Mutations at a modelled nanobody interface with a Streptomyces VOC family protein

The target was a VOC family protein from Streptomyces, possibly a single domain of it. Its site comprised an exposed strand, a proline-containing loop and a helix near the C-terminus, and the binder was a 124-residue nanobody. All structures and outcomes described here were computed, and none was confirmed by experiment.

Target sequence: MSILKTYARLYADSVEQALPLLQQLTGSAEPDLRFTDGEVELVGIGDFLLFAGPPEERAKHMHASATVVVADLDDLTETLIAGGAVITEAATPAPTGRYLYARHVGGPEVEYVEWTPDLVQRIISQ

Starting nanobody: QVQLVESGGGLVQAGGSLKVSCAASGRTSRIEQTAWFRQAPGKEREFVSGINVAGIIKYADSVKGRFTISRDNTKNTVSLQMDSLKPEDTAVYYCAAAEAMTKDWGAPEKYDYWGQGTQVTVSS

The two are predicted to dock like this:
């Protein structure tokens, strides 16, 4: 099990409003990652994952405290369960690979993502 | 900022093969998903196949097993190898690219850039 990257999740009305400050703070001219989920646009820049869109739609993403990219989601799942966490959404395909959600002891919920090898190479291994 | 140019269209007999290619230029690093659509006379534009930067590939059911999409990052080219062609594959084939990945592969509004199209004609 290996954590490759941890994103702090941010929420905004639009990418246009939020992205310029994040570019300045991270020193990154361009996002590493962009994808859409319905009316919500997700943008990875530095260690931030920005969720932008209508309030009702982006609220559907606000239950998780972090997004953590791992090398092996199956190994991670074993560790989570052994540690007392509960899988709240089982591993599901996504444009980037696959993801799951787990609630840790004490209540915080985290999104865990296993990226495809191509995406790991593009963003992590460069 | 991104320009897409298709090539490789033409006339082919049913059962034959053809390869169409989409060359991207400009700010190609912004492309996160590329897809092929096609439009036959009198029909709506329909999704054929796509590939994203994560290497995830999607095919429409009507072409699965006959068409193969591939990407050459060194040439900024996405190609569609079309085998076992049928007259119903006759259409203008369009290359489209998006700056964001989406699981709505077949939604044209999710694509930011479009080529001018290349004609593929399959005769019986």
């Amino acid at each position: 099990m290996s954590i490759l990257k941890t994103y702090a999740r941010l929420y905004a009305d639009s990418v246009e409003q939020a992205l310029p400050l994040l570019q300045q703070l991270t020193g990154s001219a361009e996002p590493d990652l962009r994808f859409t989920d319905g009316e919500v646009e997700l943008v990875g820049i530095g260690d931030f994952l920005l969720f932008a869109g209508p309030p009702e739609e982006r609220a559907k993403h606000m239950h998780a405290s972090a997004t953590v990219v791992v090398a092996d989601l199956d190994d991670l799942t074993e560790t989570l369960i052994a540690g007392g966490a509960v899988i709240t959404e089982a591993a599901t395909p996504a444009p980037t690979g696959r993801y799951l959600y787990a609630r840790h002891v004490g209540g915080p919920e985290v999104e865990y993502v296993e990226w495809t090898p191509d995406l790991v190479q593009r963003i992590i291994s460069q | 900022q991104v320009q897409l140019v298709e090539s490789g269209g033409g006339l082919v007999q049913a059962g034959g093969s053809l390869k169409v290619s989409c060359a991207a230029s400009g700010r190609t690093s912004r492309i996160e998903q590329t897809a092929w659509f096609r439009q036959a006379p009198g029909k709506e534009r329909e999704f054929v196949s796509g590939i994203n930067v994560a290497g995830i590939i999607k095919y429409a059911d009507s072409v699965k097993g006959r068409f193969t999409i591939s990407r050459d990052n060194t040439k900024n080219t996405v190609s569609l190898q079309m085998d076992s062609l049928k007259p119903e594959d006759t259409a203008v084939y369009y290359c489209a690219a998006a700056e964001a990945m989406t699981k709505d592969w077949g939604a044209p509004e999710k694509y930011d850039y479009w080529g001018q199209g290349t004609q593929v004609t399959v005769s019986s």

Residues were numbered sequentially along each chain, without an antibody numbering scheme. In the starting model, the binder's CDR3 lay along the target strand from Leu33 to Thr36. CDR2 met the target's Pro95, Thr96 and Thr116 and the helix carrying Leu119 and Arg122, while CDR1 reached the target's Glu30 and Arg34. All mutations were in the binder. Each mutant was built on and compared with the reference, meaning the best design up to that point.

T102G, in CDR3, left the modelled interface essentially unchanged. Thr102 had only grazed the target's Thr36 and Pro95, and glycine was similarly peripheral. The binder's Lys103 settled against the target's Phe35 and Pro95, while its Met101 lost contact with the target's Leu33. The starting design remained the reference.

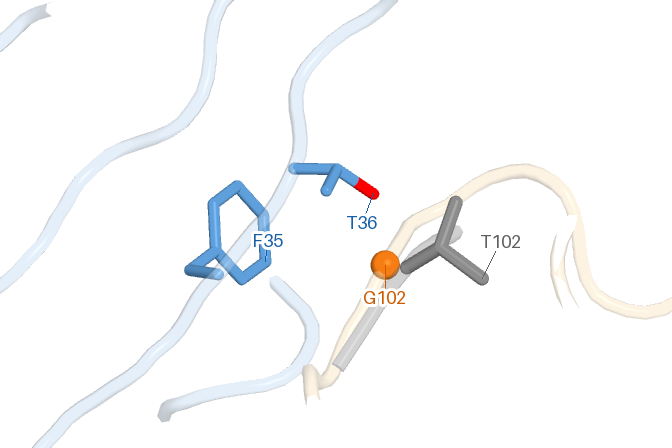
T102G near the target's Phe35 and Thr36, with the old side chain in gray, the new residue in orange and target residues in blue. Dashes in these pictures mark polar contacts in a single prediction; the text counts only contacts that most of the models share.

With A54P, in CDR2, the modelled interface deteriorated sharply, and no reliable binding mode was predicted. Ala54 had nestled among the target's Thr96, Thr116 and Leu119, with a backbone hydrogen bond to Thr116. Proline lacks an amide hydrogen and adds a rigid ring, either of which could have spoiled this close fit. The mutation was dropped.

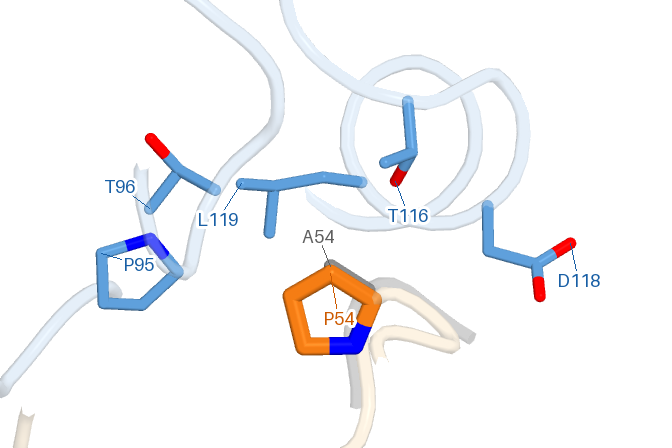
A54P with the target's Pro95, Thr96, Thr116, Asp118 and Leu119.

N52H, also in CDR2, caused a large deterioration of the modelled interface and was discarded. Asn52 had formed a hydrogen bond to the backbone of the target's Pro95, whereas the mutant could not be placed with confidence. Histidine can also donate a hydrogen bond, but its larger ring probably did not suit the available space or angle.

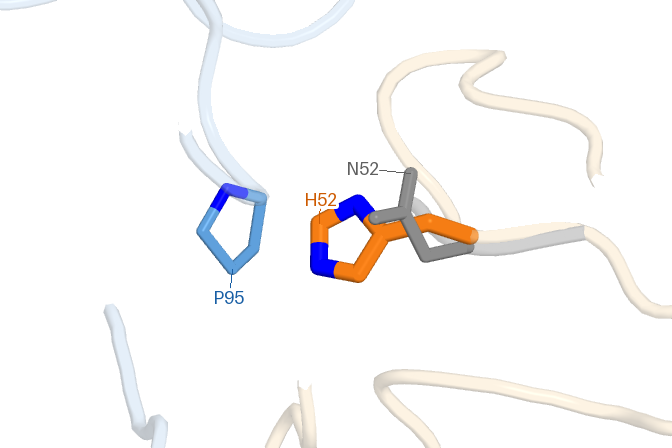
N52H beside the target's Pro95, with the mutant laid onto the earlier design's pose.

R30T, in CDR1, made no appreciable difference to the modelled interface. Threonine gave up the salt bridge from Arg30 to the target's Glu30 and found no stable partner, while the binder's Met101 and Lys103 added contacts with the target's Thr36 and Pro95, respectively. The salt bridge therefore appeared dispensable, although the reference kept its arginine.

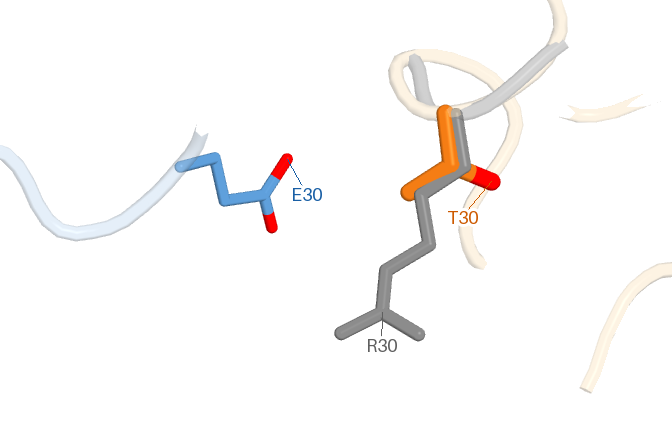
R30T near the target's Glu30.

The CDR3 mutant K103W+K110R improved the modelled interface and became the reference. Lys103 had only brushed the target's Asp37 and Pro95, whereas tryptophan lay against its Phe35, Thr36, Asp37, Ala94 and Pro95. Arg110 kept the lysine's hydrogen bond to the backbone of the target's Gly38, and the binder's Met101 left the target's Leu33. A broad indole ring suits such an aromatic and proline-lined surface, but this pair alone could not apportion the gain.

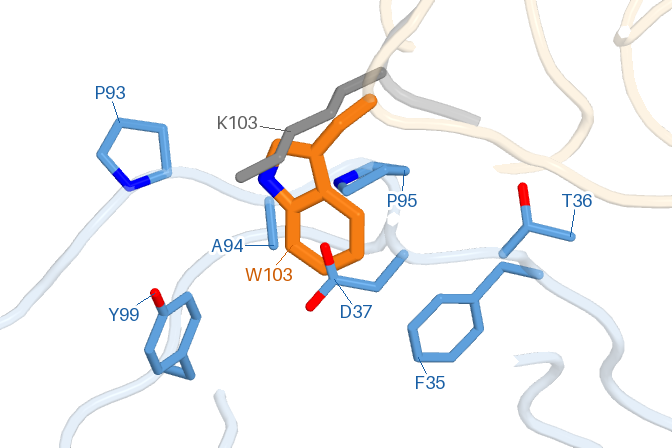
K103W with the target's Phe35, Thr36, Asp37, Pro93, Ala94, Pro95 and Tyr99.

Under A54L+R110D, the modelled interface deteriorated severely, leaving no dependable pose. Leucine may have crowded the space that alanine occupied among the target's Thr96, Thr116 and Leu119. Aspartate, for its part, could not replace arginine as a hydrogen-bond donor to the target's Gly38 backbone. The two effects were not separable, and neither mutation was kept.

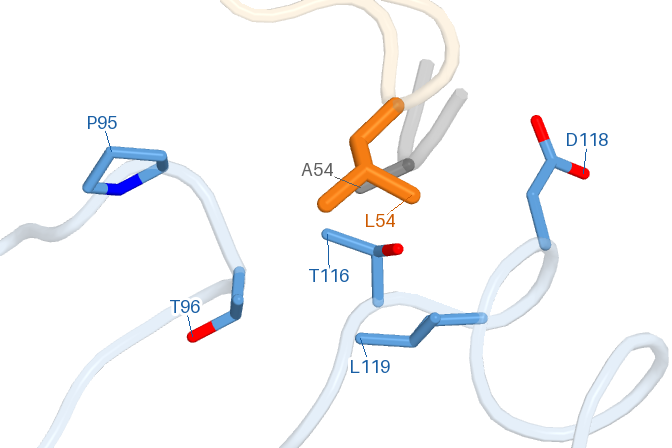
A54L with the target's Pro95, Thr96, Thr116, Asp118 and Leu119.

E32D, in CDR1, improved the modelled interface. In the reference, Glu32 had a hydrogen bond to the backbone of the target's Arg34 and a salt bridge with its Arg122. Aspartate formed salt bridges with both arginines, and the binder's Glu99 gained a backbone hydrogen bond to Arg34. The shorter side chain apparently held the same charge in a better position between the basic groups. This mutant became the reference.

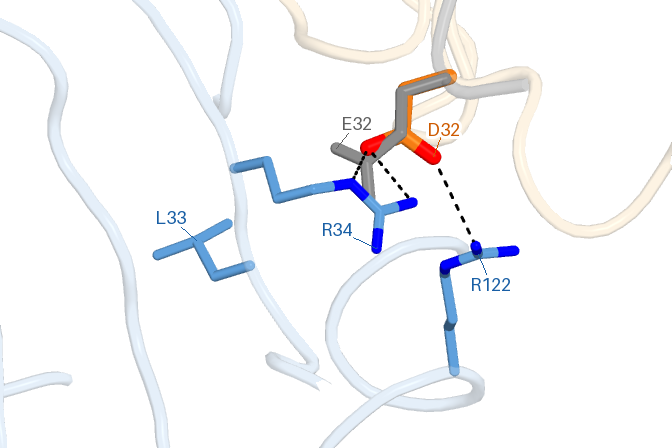
E32D with the target's Leu33, Arg34 and Arg122.

G55Y, in CDR2, made the modelled interface deteriorate and was not retained. Gly55 had hardly reached the target's Asp118, while tyrosine rested against it. The added contact did not explain the loss. An aromatic ring may have been a poor neighbour for the carboxylate, or the loop may have needed the backbone freedom of glycine.

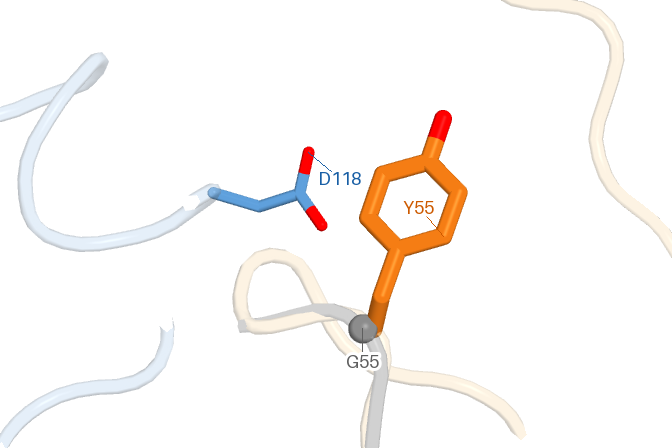
G55Y beside the target's Asp118.

M101A, in CDR3, brought a steep deterioration of the modelled interface, and its placement became uncertain. Met101 had made backbone-to-backbone hydrogen bonds with the target's Arg34 and Thr36 while contacting its Phe35 and Thr96. Alanine has the same backbone groups, so the long nonpolar side chain was probably needed to hold this segment against the strand. Methionine was retained.

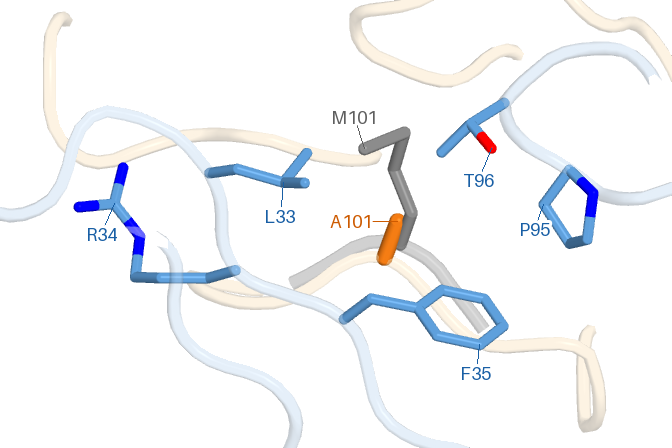
M101A with the target's Leu33, Arg34, Phe35, Pro95 and Thr96.

The modelled interface of G55P+A100S deteriorated markedly, and the pair was set aside. Proline pressed against the target's Asp118, and the adjacent binder residue Ala54 lost the target's Leu119. In CDR3, Ser100 kept the alanine's contacts with the target's Arg34 and Phe35. Proline may have distorted CDR2, but a cost from placing a hydroxyl beside Phe35 could not be excluded.

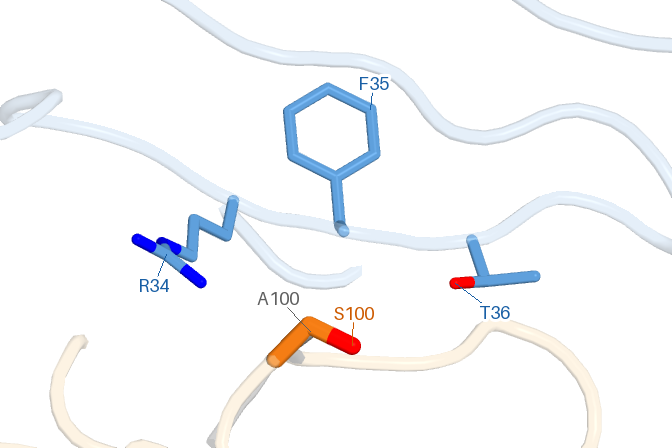
A100S with the target's Arg34, Phe35 and Thr36.

For I56N, in CDR2, the modelled interface deteriorated. Ile56 had leaned on the target's Thr116, whereas asparagine lay against its Pro95 and hydrogen-bonded to that residue's backbone. The binder's Asn52 lost its own bond to Pro95, and its Ala54 and Met101 lost packing against the target's Thr116 and Thr96, respectively. The new amide thus seemed to displace an existing bond at the expense of nonpolar contact, and the reference stood.

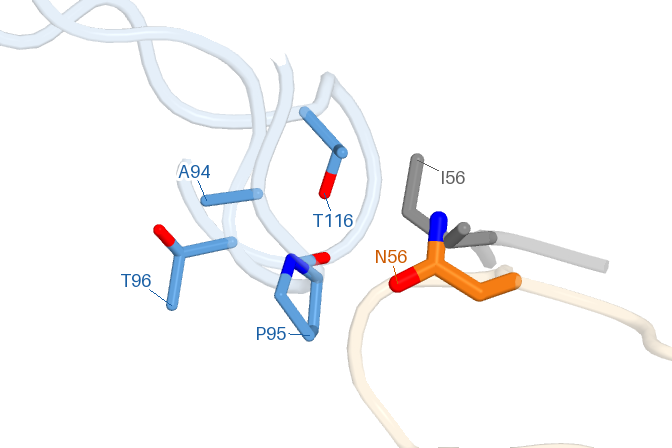
I56N with the target's Ala94, Pro95, Thr96 and Thr116.

T102G, now made alongside Asp32, Trp103 and Arg110, improved the modelled interface and was carried forward. Glycine gave up a hydrogen bond that Thr102 made to the target's Thr36 in this background. The binder's Met101 gained the target's Leu119, while its Arg110 left the target's Gly38. Added flexibility may have let Met101 and Trp103 settle together, which would explain why the same mutation had been neutral next to Lys103.

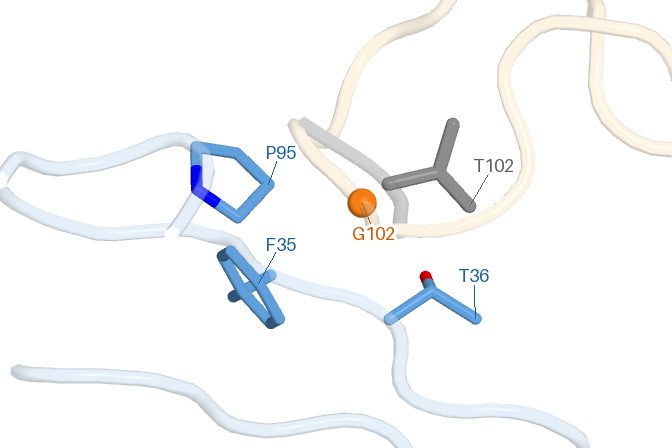
T102G with the target's Phe35, Thr36 and Pro95.

R30Y+A54Y led to a large deterioration of the modelled interface, with no credible pose, and was dropped. It removed the arginine that paired with the target's Glu30 and introduced a bulky ring where Ala54 met the target's Thr96, Thr116 and Leu119. Since R30T had been tolerated, crowding at position 54 was the likelier cause, although neither tyrosine was tested alone.

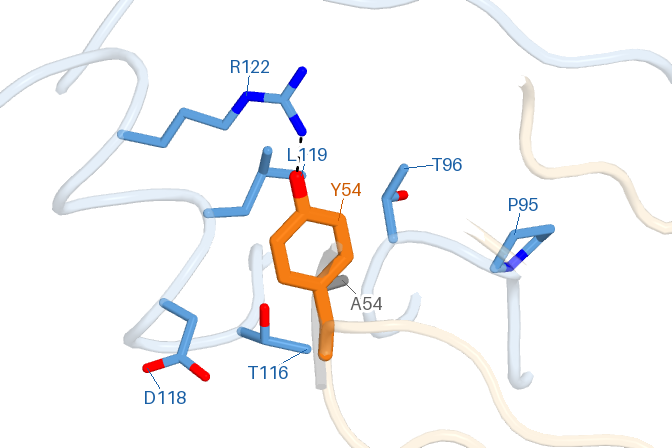
A54Y with the target's Pro95, Thr96, Thr116, Asp118, Leu119 and Arg122.

With W103L, the modelled interface deteriorated greatly. Trp103 had spanned the target's Phe35, Asp37, Pro93, Ala94, Pro95 and Tyr99, but leucine held only Pro95, and the binder's Met101 lost the target's Leu119. Hydrophobicity alone appeared insufficient without the large, flat ring. Tryptophan stayed, and this single mutation supported its role in the earlier gain from K103W+K110R.

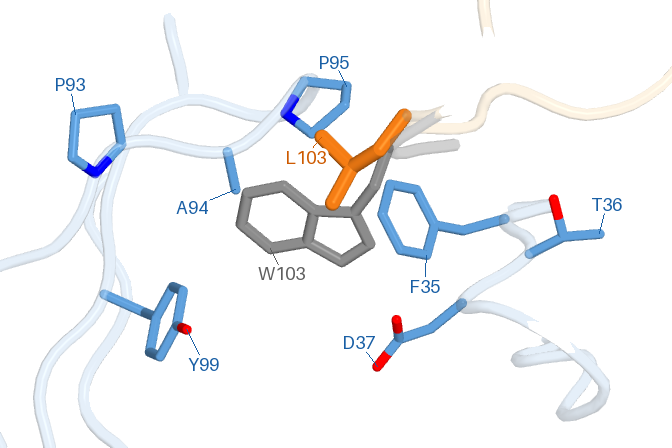
W103L with the target's Phe35, Thr36, Asp37, Pro93, Ala94, Pro95 and Tyr99.

S29R, in CDR1, neither improved nor degraded the modelled interface noticeably. Ser29 had sat at the fringe of the target's Arg34 and Arg122, and arginine brought a like charge close to Arg122. Any repulsion was apparently small, perhaps because a flexible side chain at the edge could remain solvated. The reference was unchanged.

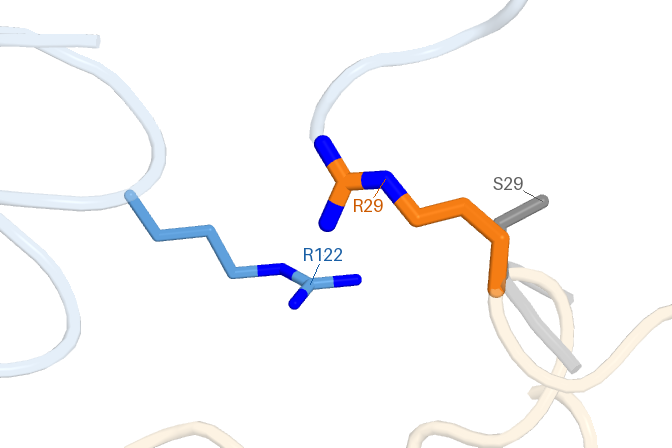
S29R near the target's Arg122.

A54V+R110I produced a severe deterioration of the modelled interface and was not adopted. No trustworthy arrangement of the complex emerged. Arg110 had by then only skimmed the target's Thr36, whereas Ala54 remained enclosed by its Thr96, Thr116 and Leu119. This suggested that even valine was too large at position 54, though isoleucine at 110 might also have disturbed CDR3.

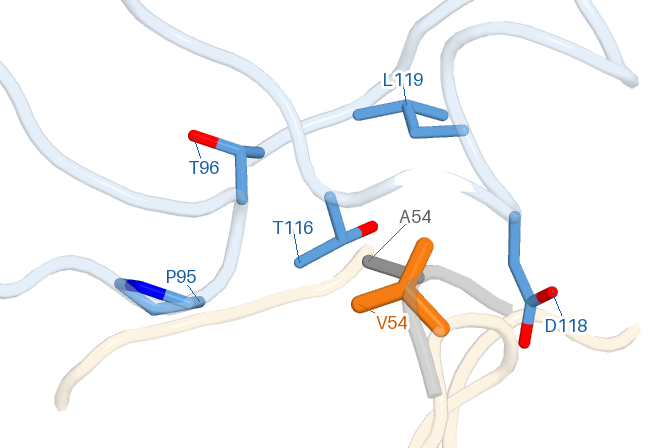
A54V with the target's Pro95, Thr96, Thr116, Asp118 and Leu119.

N52D made the modelled interface deteriorate sharply and was rejected. Aspartate lost the hydrogen bond from Asn52 to the target's Pro95 backbone and retained only marginal contact. It resembles asparagine in size, but its carboxylate cannot donate to a backbone carbonyl. Together with N52H, this implied a need for both a donor and a compact shape.

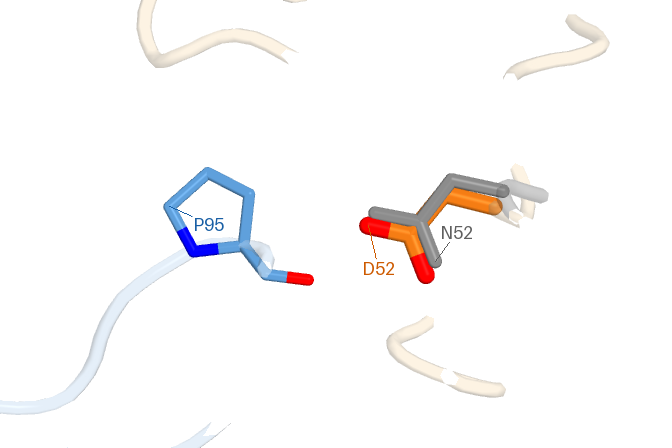
N52D beside the target's Pro95.

Following V53L, in CDR2, the modelled interface deteriorated. Val53 had rested on the target's Arg122, and leucine extended to its Leu119 as well, but the binder's Asp32 lost its salt bridge with Arg122. The extra bulk probably disturbed that charge pair, outweighing the added nonpolar contact. Valine was kept.

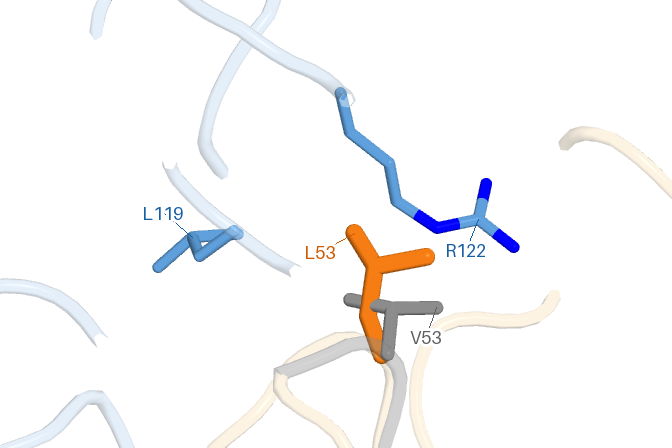
V53L with the target's Leu119 and Arg122.

The best design overall was E32D+T102G+K103W+K110R. Its modelled interface was greatly improved over the start and was predicted with confidence.

Final nanobody: QVQLVESGGGLVQAGGSLKVSCAASGRTSRIDQTAWFRQAPGKEREFVSGINVAGIIKYADSVKGRFTISRDNTKNTVSLQMDSLKPEDTAVYYCAAAEAMGWDWGAPERYDYWGQGTQVTVSS

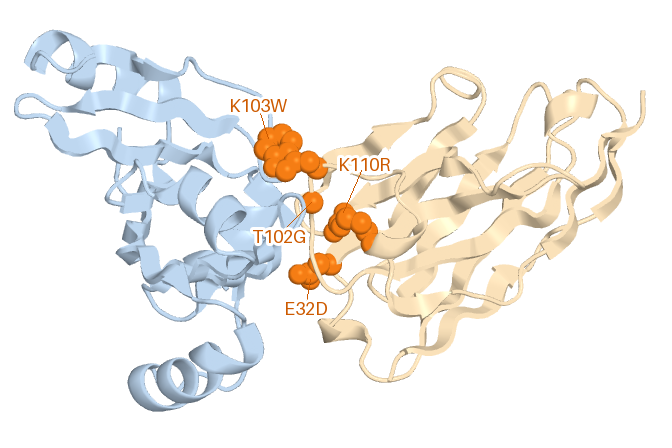
The whole final complex, with the target in pale blue, the binder in pale orange and the side chains that differ from the start as orange spheres.

The predictions favoured a binder anchored by CDR3. At binder position 101, methionine paired its backbone with the target strand and reached the target's Phe35, Thr96 and Leu119 with its side chain. Position 103 needed the broad ring of tryptophan between the target's Phe35, Tyr99 and Pro93 to Pro95 loop, and glycine at 102 helped in that background. Smaller side chains at 101 or 103 were costly. In CDR1, the short acidic Asp32 was preferred for bridging the target's Arg34 and Arg122.

In CDR2, the predictions favoured a close fit: asparagine at 52 as a compact donor to the target's Pro95 backbone, valine at 53, alanine at 54, glycine at 55 and a nonpolar isoleucine at 56. Every mutant that altered these positions fared worse, although several carried a second mutation. Added bulk, proline and polar groups that competed for existing hydrogen bonds were the features to avoid there. Binder positions 29 and 30 tolerated the single mutations tried, and no separate benefit was established for Arg110.